Minibinder edits against a bacterial Rieske domain-containing protein

Target, a bacterial Rieske domain-containing protein: MAKWHRTVPVDSFQRAASVQCGKRRIALFKLEDGVYAIDDVCSHEFSLLSEGEVWEGEVYCVKHGSRFDIRTGKVLSLPATKDVRTYEVKVEDGYVYVRC

Starting binder: GRVTRRRSRRAIERIEDPITAREIRRLRRLLRRLRRQFRRASGLPREIRERIAAHLEWAEHFLERAAARPASQPLEMPPFVRRALIELVRLLQ

Modelled complex:
């Protein structure tokens, strides 16, 4: 029952945004090859990945420093031990759509 | 001690982009020392231990990537890595 939700204009953010898609809070990231969407809440502790540091396709959680691969959602470092979910993304008519 | 901490902090602050191979080697030696000091540390609050571990991971990851890059592809040190290095020196030296 996943559906496409229109979120924010693609021009409304430079690198990262936090959006709601159904009941899920989702982080959007602009990378060199497209827009990606992952869970915004870090898998270890409540912290927003959209507020994290981004470097070479990885996001660093601000609270405890766990790294996540933005494209795949894979956890890359402790203390987080679980991946975050990824979501399909498309950009149409100037808006970012997320399938959740 | 205190003199070593000030020297390490100043060396990190003086790194200009792009980071040089010499600076990468110096920072890798510093990180090995900081990791040893962390392993020997006891009695640190859990939150402090986690913060140190995260900063070590960030700095080690950056320097591993930097050391693997060809000299023809210069690399800038991200500000958060510089901050992590300074914080590690403050907390461990």
């Amino acid at each position: 029952m996943a559906k496409w939700h229109r979120t924010v204009p693609v021009d409304s953010f430079q690198r990262a945004a936090s959006v709601q898609c159904g009941k899920r809070r989702i982080a959007l990231f602009k990378l060199e090859d497209g827009v990606y969407a992952i869970d915004d809440v870090c898998s270890h502790e409540f912290s927003l990945l959209s507020e994290g540091e981004v470097w070479e396709g990885e996001v660093y959680c601000v609270k405890h420093g766990s790294r996540f691969d933005i494209r795949t959602g894979k956890v890359l470092s402790l203390p987080a031990t679980k991946d975050v979910r990824t979501y399909e993304v498309k950009v149409e008519d100037g808006y970012v759509y997320v399938r959740c | 001690g205190r003199v070593t901490r000030r020297r390490s902090r100043r060396a990190i602050e003086r790194i200009e982009d792009p980071i040089t191979a010499r600076e990468i080697r110096r920072l890798r030696r510093l990180l090995r020392r900081l990791r040893r000091q962390f392993r020997r540390a006891s009695g640190l609050p859990r939150e402090i231990r986690e913060r140190i571990a995260a900063h070590l991971e960030w700095a080690e990851h950056f320097l591993e990537r930097a050391a693997a890059r060809p000299a023809s592809q210069p690399l800038e040190m991200p500000p958060f890595v510089r901050r992590a290095l300074i914080e590690l020196v403050r907390l461990l030296q």

Nothing here rests on a binding measurement, and every structure and outcome is a prediction.

1. The first mutant carried F80->W in helix 4 of the binder, where the phenylalanine had rested against target residues E53, W55 and Y60. The predicted verdict was an impaired binder. The mutant could not be placed on the target with confidence, so no contacts could be assigned to W80. Tryptophan keeps the aromatic character but adds a second ring, which suggested that this site had little room to spare. The starting design remained the running best.

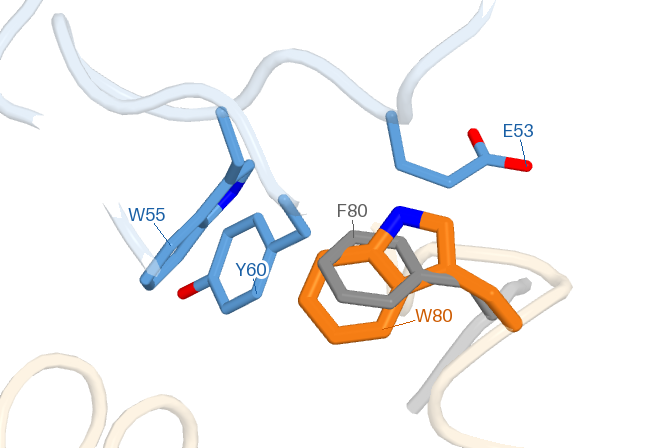
F80->W with target E53, W55 and Y60, showing the old side chain in gray, the new one in orange and the target's residues in blue. These views use one predicted model apiece and draw its polar contacts as dashes; only those that persist from model to model count as bonds in the text.

2. This mutant combined E50->W, A54->D and R65->N in helix 3. Binder E50 had hydrogen-bonded to target H64, and both E50 and A54 had lain against that histidine. Binder R65 had leaned on target W55 and formed salt bridges with target E56 and E58. Predicted affinity after these edits was greatly reduced, and they were dropped. No reliable pose emerged. Added bulk at 50, a carboxylate in a close contact at 54 and the loss of a positive charge beside two glutamates were all plausible costs, but could not be separated.

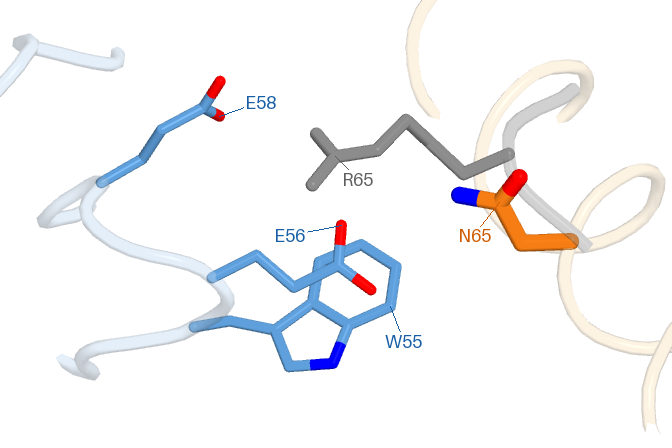
R65->N with target W55, E56 and E58.

3. E50->I and F62->L in helix 3 came with R69->H in the following loop. The old residues had touched target H64, W55 and E56 respectively, the last through a salt bridge. The mutant was notable for a large loss of predicted binding and was not kept. Its placement on the target was uncertain. Leucine may have been a poor substitute for a flat aromatic ring against target W55, and histidine is shorter than arginine and mostly uncharged, but no edit was isolated.

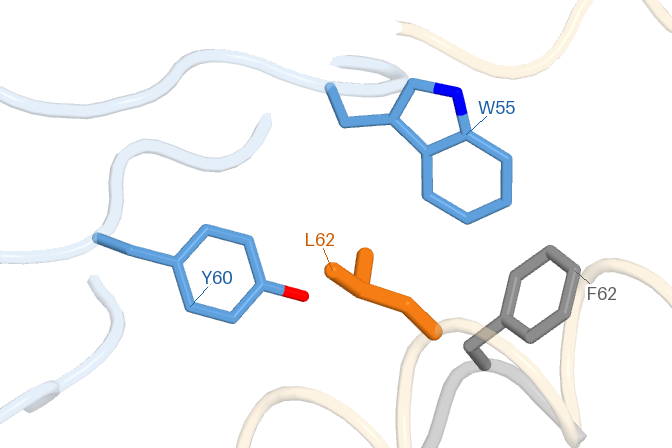
F62->L with target W55 and Y60.

4. E50->Y and A54->L replaced the helix 3 residues that had sat against target H64, including the glutamate hydrogen-bonded to it. With these edits, the binder's engagement with the target was expected to be impaired, and the running best stood. Y50 found no lasting contact, while L54 lay against target H64 and G65. The leucine could evidently be accommodated, but its wider contact apparently did not make up for the lost hydrogen bond or for any crowding it caused.

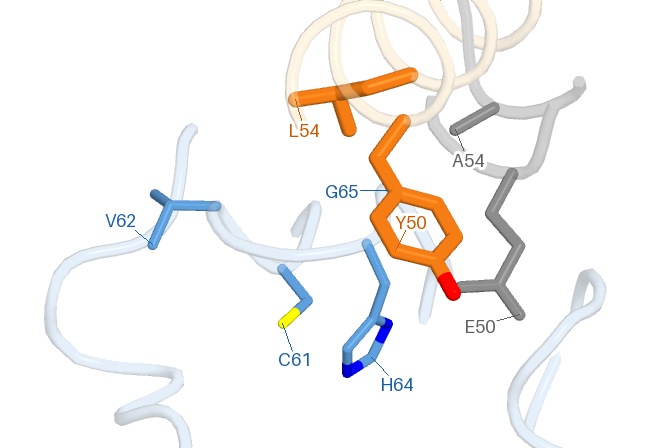
A54->L and E50->Y with target C61, V62, H64 and G65.

5. A54->Y was made alone, at the helix 3 alanine whose methyl group had touched target H64. The edit was predicted to strongly disfavor complex formation and was discarded. No trustworthy pose was obtained. An alanine that reaches the target implies a close approach of the helix, and a rigid phenol ring probably could not fit between it and the target loop around H64.

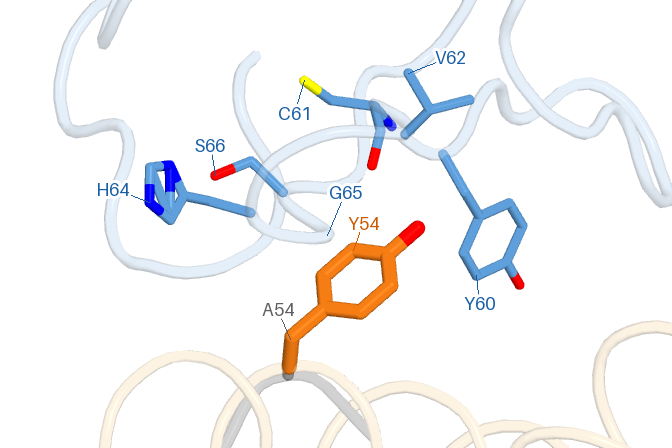
A54->Y laid onto the earlier design's pose, with target Y60, C61, V62, H64, G65 and S66.

6. A54->L was paired with R69->K, replacing the alanine beside target H64 and the loop arginine that had formed a salt bridge with target E56. By the model's reckoning, this was a weaker binder than the running best, which was retained. The binding geometry was unresolved. Lysine preserved the charge at 69, and the leucine was shared with mutant 4, so suspicion fell on extra bulk at 54, though leucine had not been tested alone.

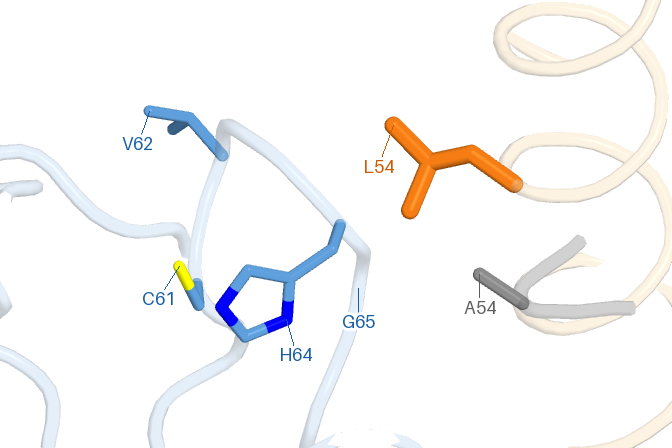
A54->L with target C61, V62, H64 and G65.

7. R69->E in the loop and R83->K in helix 4 replaced arginines that had formed salt bridges with target E56 and E53, respectively. The computed verdict was a roughly equivalent binder, and the edits were not carried forward. Neither new residue held a steady contact, while binder L75 settled against target W55. Either these salt bridges contributed little, as is common for solvent-exposed ion pairs, or the new nonpolar contact offset their loss.

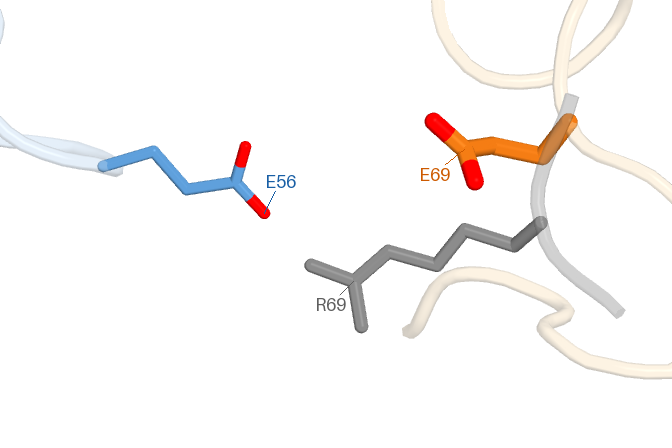
R69->E with target E56.

8. This mutant carried E50->G and E57->D in helix 3 and F80->V in helix 4. Binder E50 had hydrogen-bonded to target H64, and E57 had paired with target R67 and touched S77. Binder F80 had covered target E53, W55 and Y60. Modelled affinity fell sharply, and the set was rejected. There was no dependable pose to inspect. Valine would cover much less of the aromatic patch, and glycine tends to destabilize a helix, so either could have contributed.

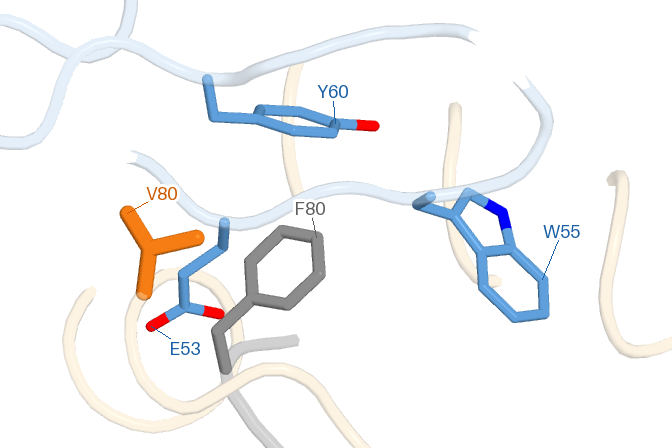
F80->V with target E53, W55 and Y60.

9. H55->R changed a helix 3 histidine of the binder that had made no consistent contact with the target. The edit merited attention because it improved predicted binding, and the mutant became the running best. R55 only grazed target V62, and binder L75 came to rest on target W55. So light a touch did not explain the gain well. Arginine favors helices more than histidine does, and may have steadied helix 3 or adjusted its seating.

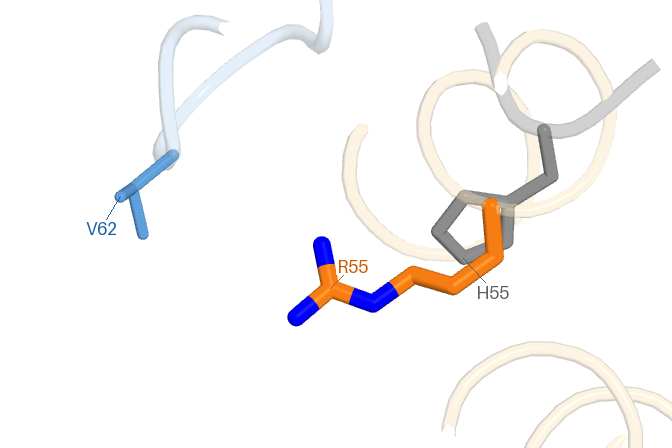
H55->R with target V62.

10. E47->D shortened an acidic side chain in helix 3 that had no stable partner on the target. The binder's predicted engagement was essentially preserved, and the running best kept E47. D47 also stayed clear of the target, consistent with a conservative change at a position that was not then part of the interface.

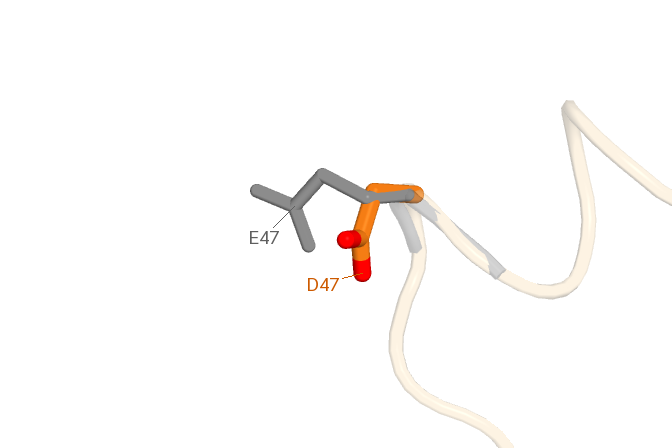
E47->D, with no target residue near enough to be drawn.

11. E50->K, A54->L and E57->Q were made together in helix 3. In the running best, binder E50 had sat near the like charge of target E45, A54 had touched target H64, and E57 had formed a salt bridge with target R67. The combination was predicted to disfavor complex formation and was set aside. K50 and Q57 made no lasting contacts, and L54 again met target H64 and G65. Binder R65 now lay near the like-charged target R67, and binder L75 left target W55. Neutralizing position 57 probably left R67 without a counter-charge, although the leucine at 54 was again a suspect.

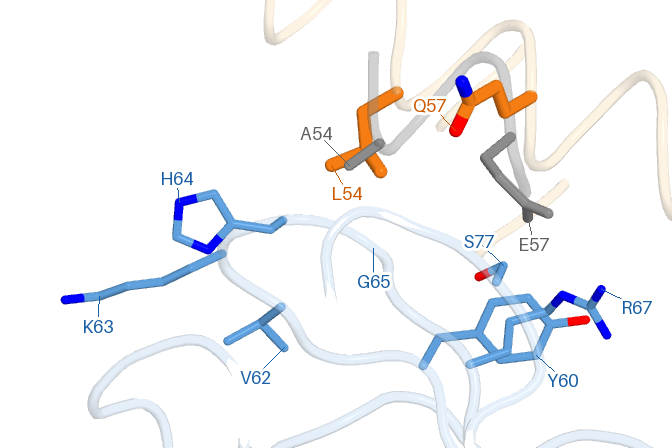
A54->L and E57->Q with target Y60, V62, K63, H64, G65, R67 and S77.

12. E13->L in helix 1 accompanied E57->D and R65->K in helix 3. Binder E13 had made no steady target contact, and E57 had paired with target R67. Binder R65 had lain on target W55 while bridging to target E56 and E58. The model rated this a stronger binder than the running best, and all three edits were carried forward. L13 stayed off the interface, D57 kept the salt bridge, and K65 kept the W55 contact without the arginine's salt bridges. The contacts did not account for the gain, and no single edit could be credited. They did suggest that a shorter acid sufficed at 57 and that ion pairs at 65 were dispensable.

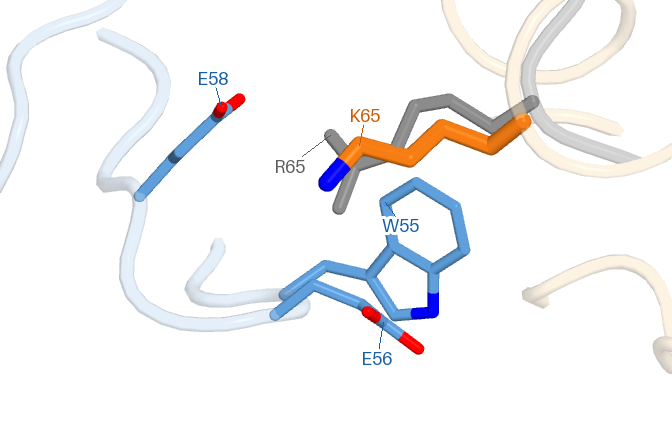
R65->K with target W55, E56 and E58.

13. P45->S altered the binder loop just before helix 3, where the proline had not been in regular contact with the target. The predicted verdict was a binder about equal to the running best, so proline stayed. S45 made no steady contact either, and any added loop flexibility appeared to matter little.

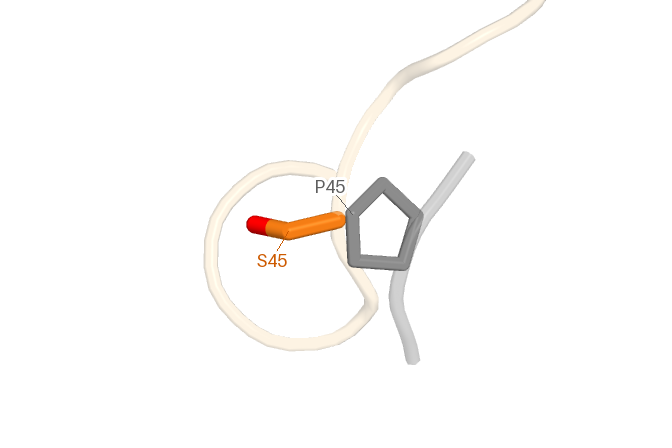
P45->S, with no target residue near enough to be drawn.

14. D57->W replaced the helix 3 aspartate that had formed the salt bridge with target R67. Computed affinity was greatly reduced, and D57 was retained. W57 merely brushed target L78. Binder H61 lost its hydrogen bond to target E58, binder A54 shifted from target G65 to H64, and binder E50 moved near the like-charged target E45. Binder R55 gained a hydrogen bond to the backbone of target V62. The tryptophan seemed both to remove a useful charge pair and to disturb the seating of the helix, in line with the loss seen when mutant 11 included a neutral residue here.

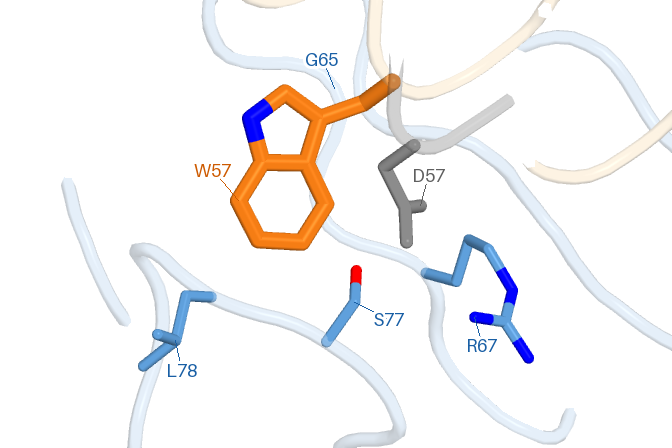
D57->W with target G65, R67, S77 and L78.

15. R46->K in helix 3 was combined with the loop edits R69->Y and L75->I. Binder R46 had only skimmed target E45, R69 had paired with target E56, and L75 had rested on target W55. The mutant was of note for much poorer predicted binding and was not adopted. K46 and I75 held no steady contacts, and Y69 hydrogen-bonded to target E56. Since mutant 7 had tolerated losing the salt bridge at 69, the lost W55 contact was a plausible cause, with the beta-branched isoleucine perhaps unable to reach as leucine had. The other edits could not be excluded.

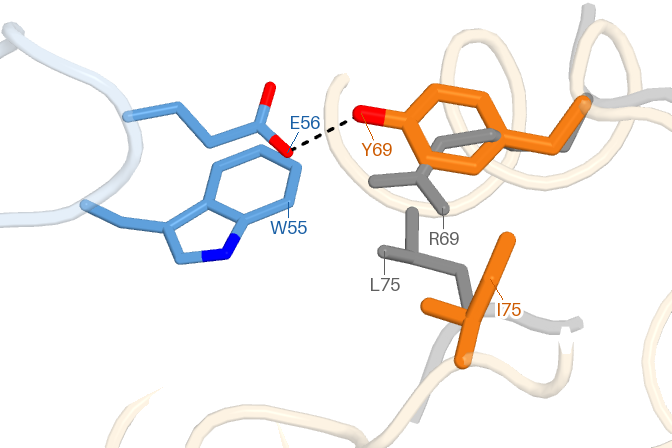
R69->Y and L75->I with target W55 and E56.

16. R55->F and K65->L made two basic positions in helix 3 nonpolar. Binder R55 had lightly touched target V62, and K65 had lain against target W55. With this pair, engagement was expected to be severely impaired, and the running best was unchanged. The complex could not be modelled with confidence. As in mutant 2, position 65 had lost a long, positive side chain suited to an indole flanked by glutamates, but the phenylalanine at 55 might equally have been responsible.

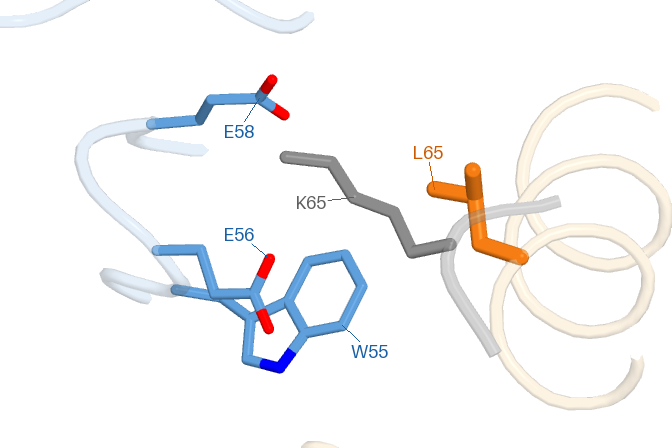
K65->L with target W55, E56 and E58.

17. R35->E in helix 2 was paired with E50->I in helix 3. Binder R35 had made no persistent target contact, and E50 had hydrogen-bonded to target H64. The pair was predicted to favor complex formation, and the mutant became the running best. E35 remained off the interface, while I50 nestled against target H64 and P79. Binder E47 took over the hydrogen bond to H64, and binder K65 added a contact with target E56. Isoleucine probably supplied nonpolar contact while the histidine kept a polar partner, although an indirect effect of R35->E was possible. The same isoleucine had been in mutant 3, so that loss may have come from its companion edits or the different background.

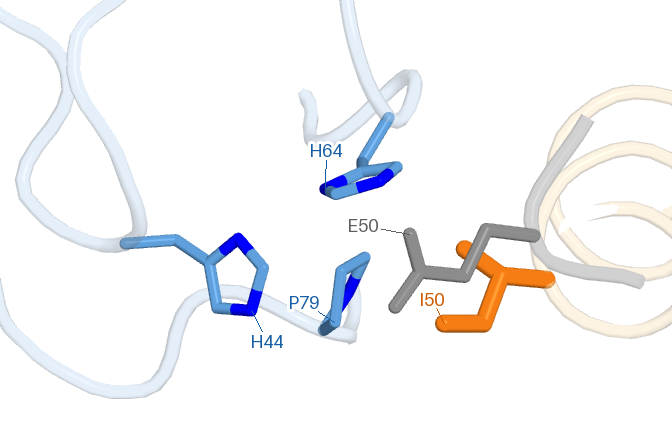
E50->I with target H44, H64 and P79.

Mutant 17 was the best design overall, with a confidently modelled interface and far better predicted binding than the start. It carried E13->L, R35->E, E50->I, H55->R, E57->D and R65->K.

Final binder: GRVTRRRSRRAILRIEDPITAREIRRLRRLLRRLERQFRRASGLPREIRIRIAARLDWAEHFLEKAAARPASQPLEMPPFVRRALIELVRLLQ

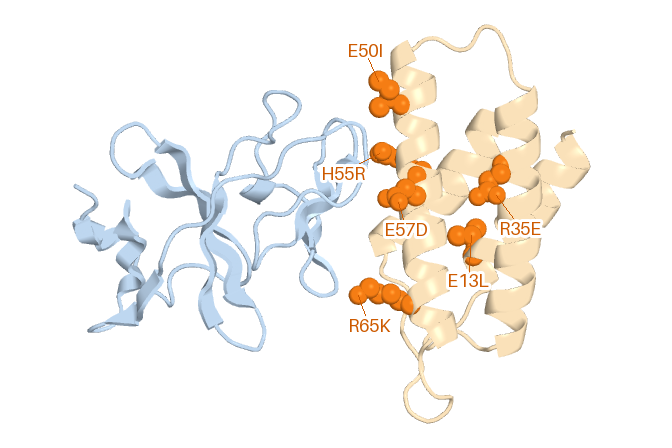
The final complex, with the target in pale blue, the binder in pale orange and the side chains that differ from the start as orange spheres.

The predictions favored a binder that covered the target's aromatic patch at W55 and Y60. Binder F62, K65, L75, P78 and F80 gathered around target W55, while binder W58 and F80 met target Y60. W58 also hydrogen-bonded to the backbone of target G65, and binder H61 to target E58 and R67, though neither binder position was varied. Phenylalanine was preferred to tryptophan at 80. Mutants with smaller residues at 62 or 80, isoleucine at 75 or an uncharged residue at 65 all fared worse, though always alongside other edits.

Around target H64, G65 and P79, the predictions favored a small alanine at binder position 54 and, in the final background, isoleucine at 50 with E47 as the hydrogen-bond partner. They also favored an acid at 57 facing target R67, and arginine over histidine at 55. The salt bridges from binder positions 65, 69 and 83 appeared more negotiable. The clearest things to avoid were enlarging the side chain at 54 or 80 and trading the acid at 57 for a bulky neutral residue.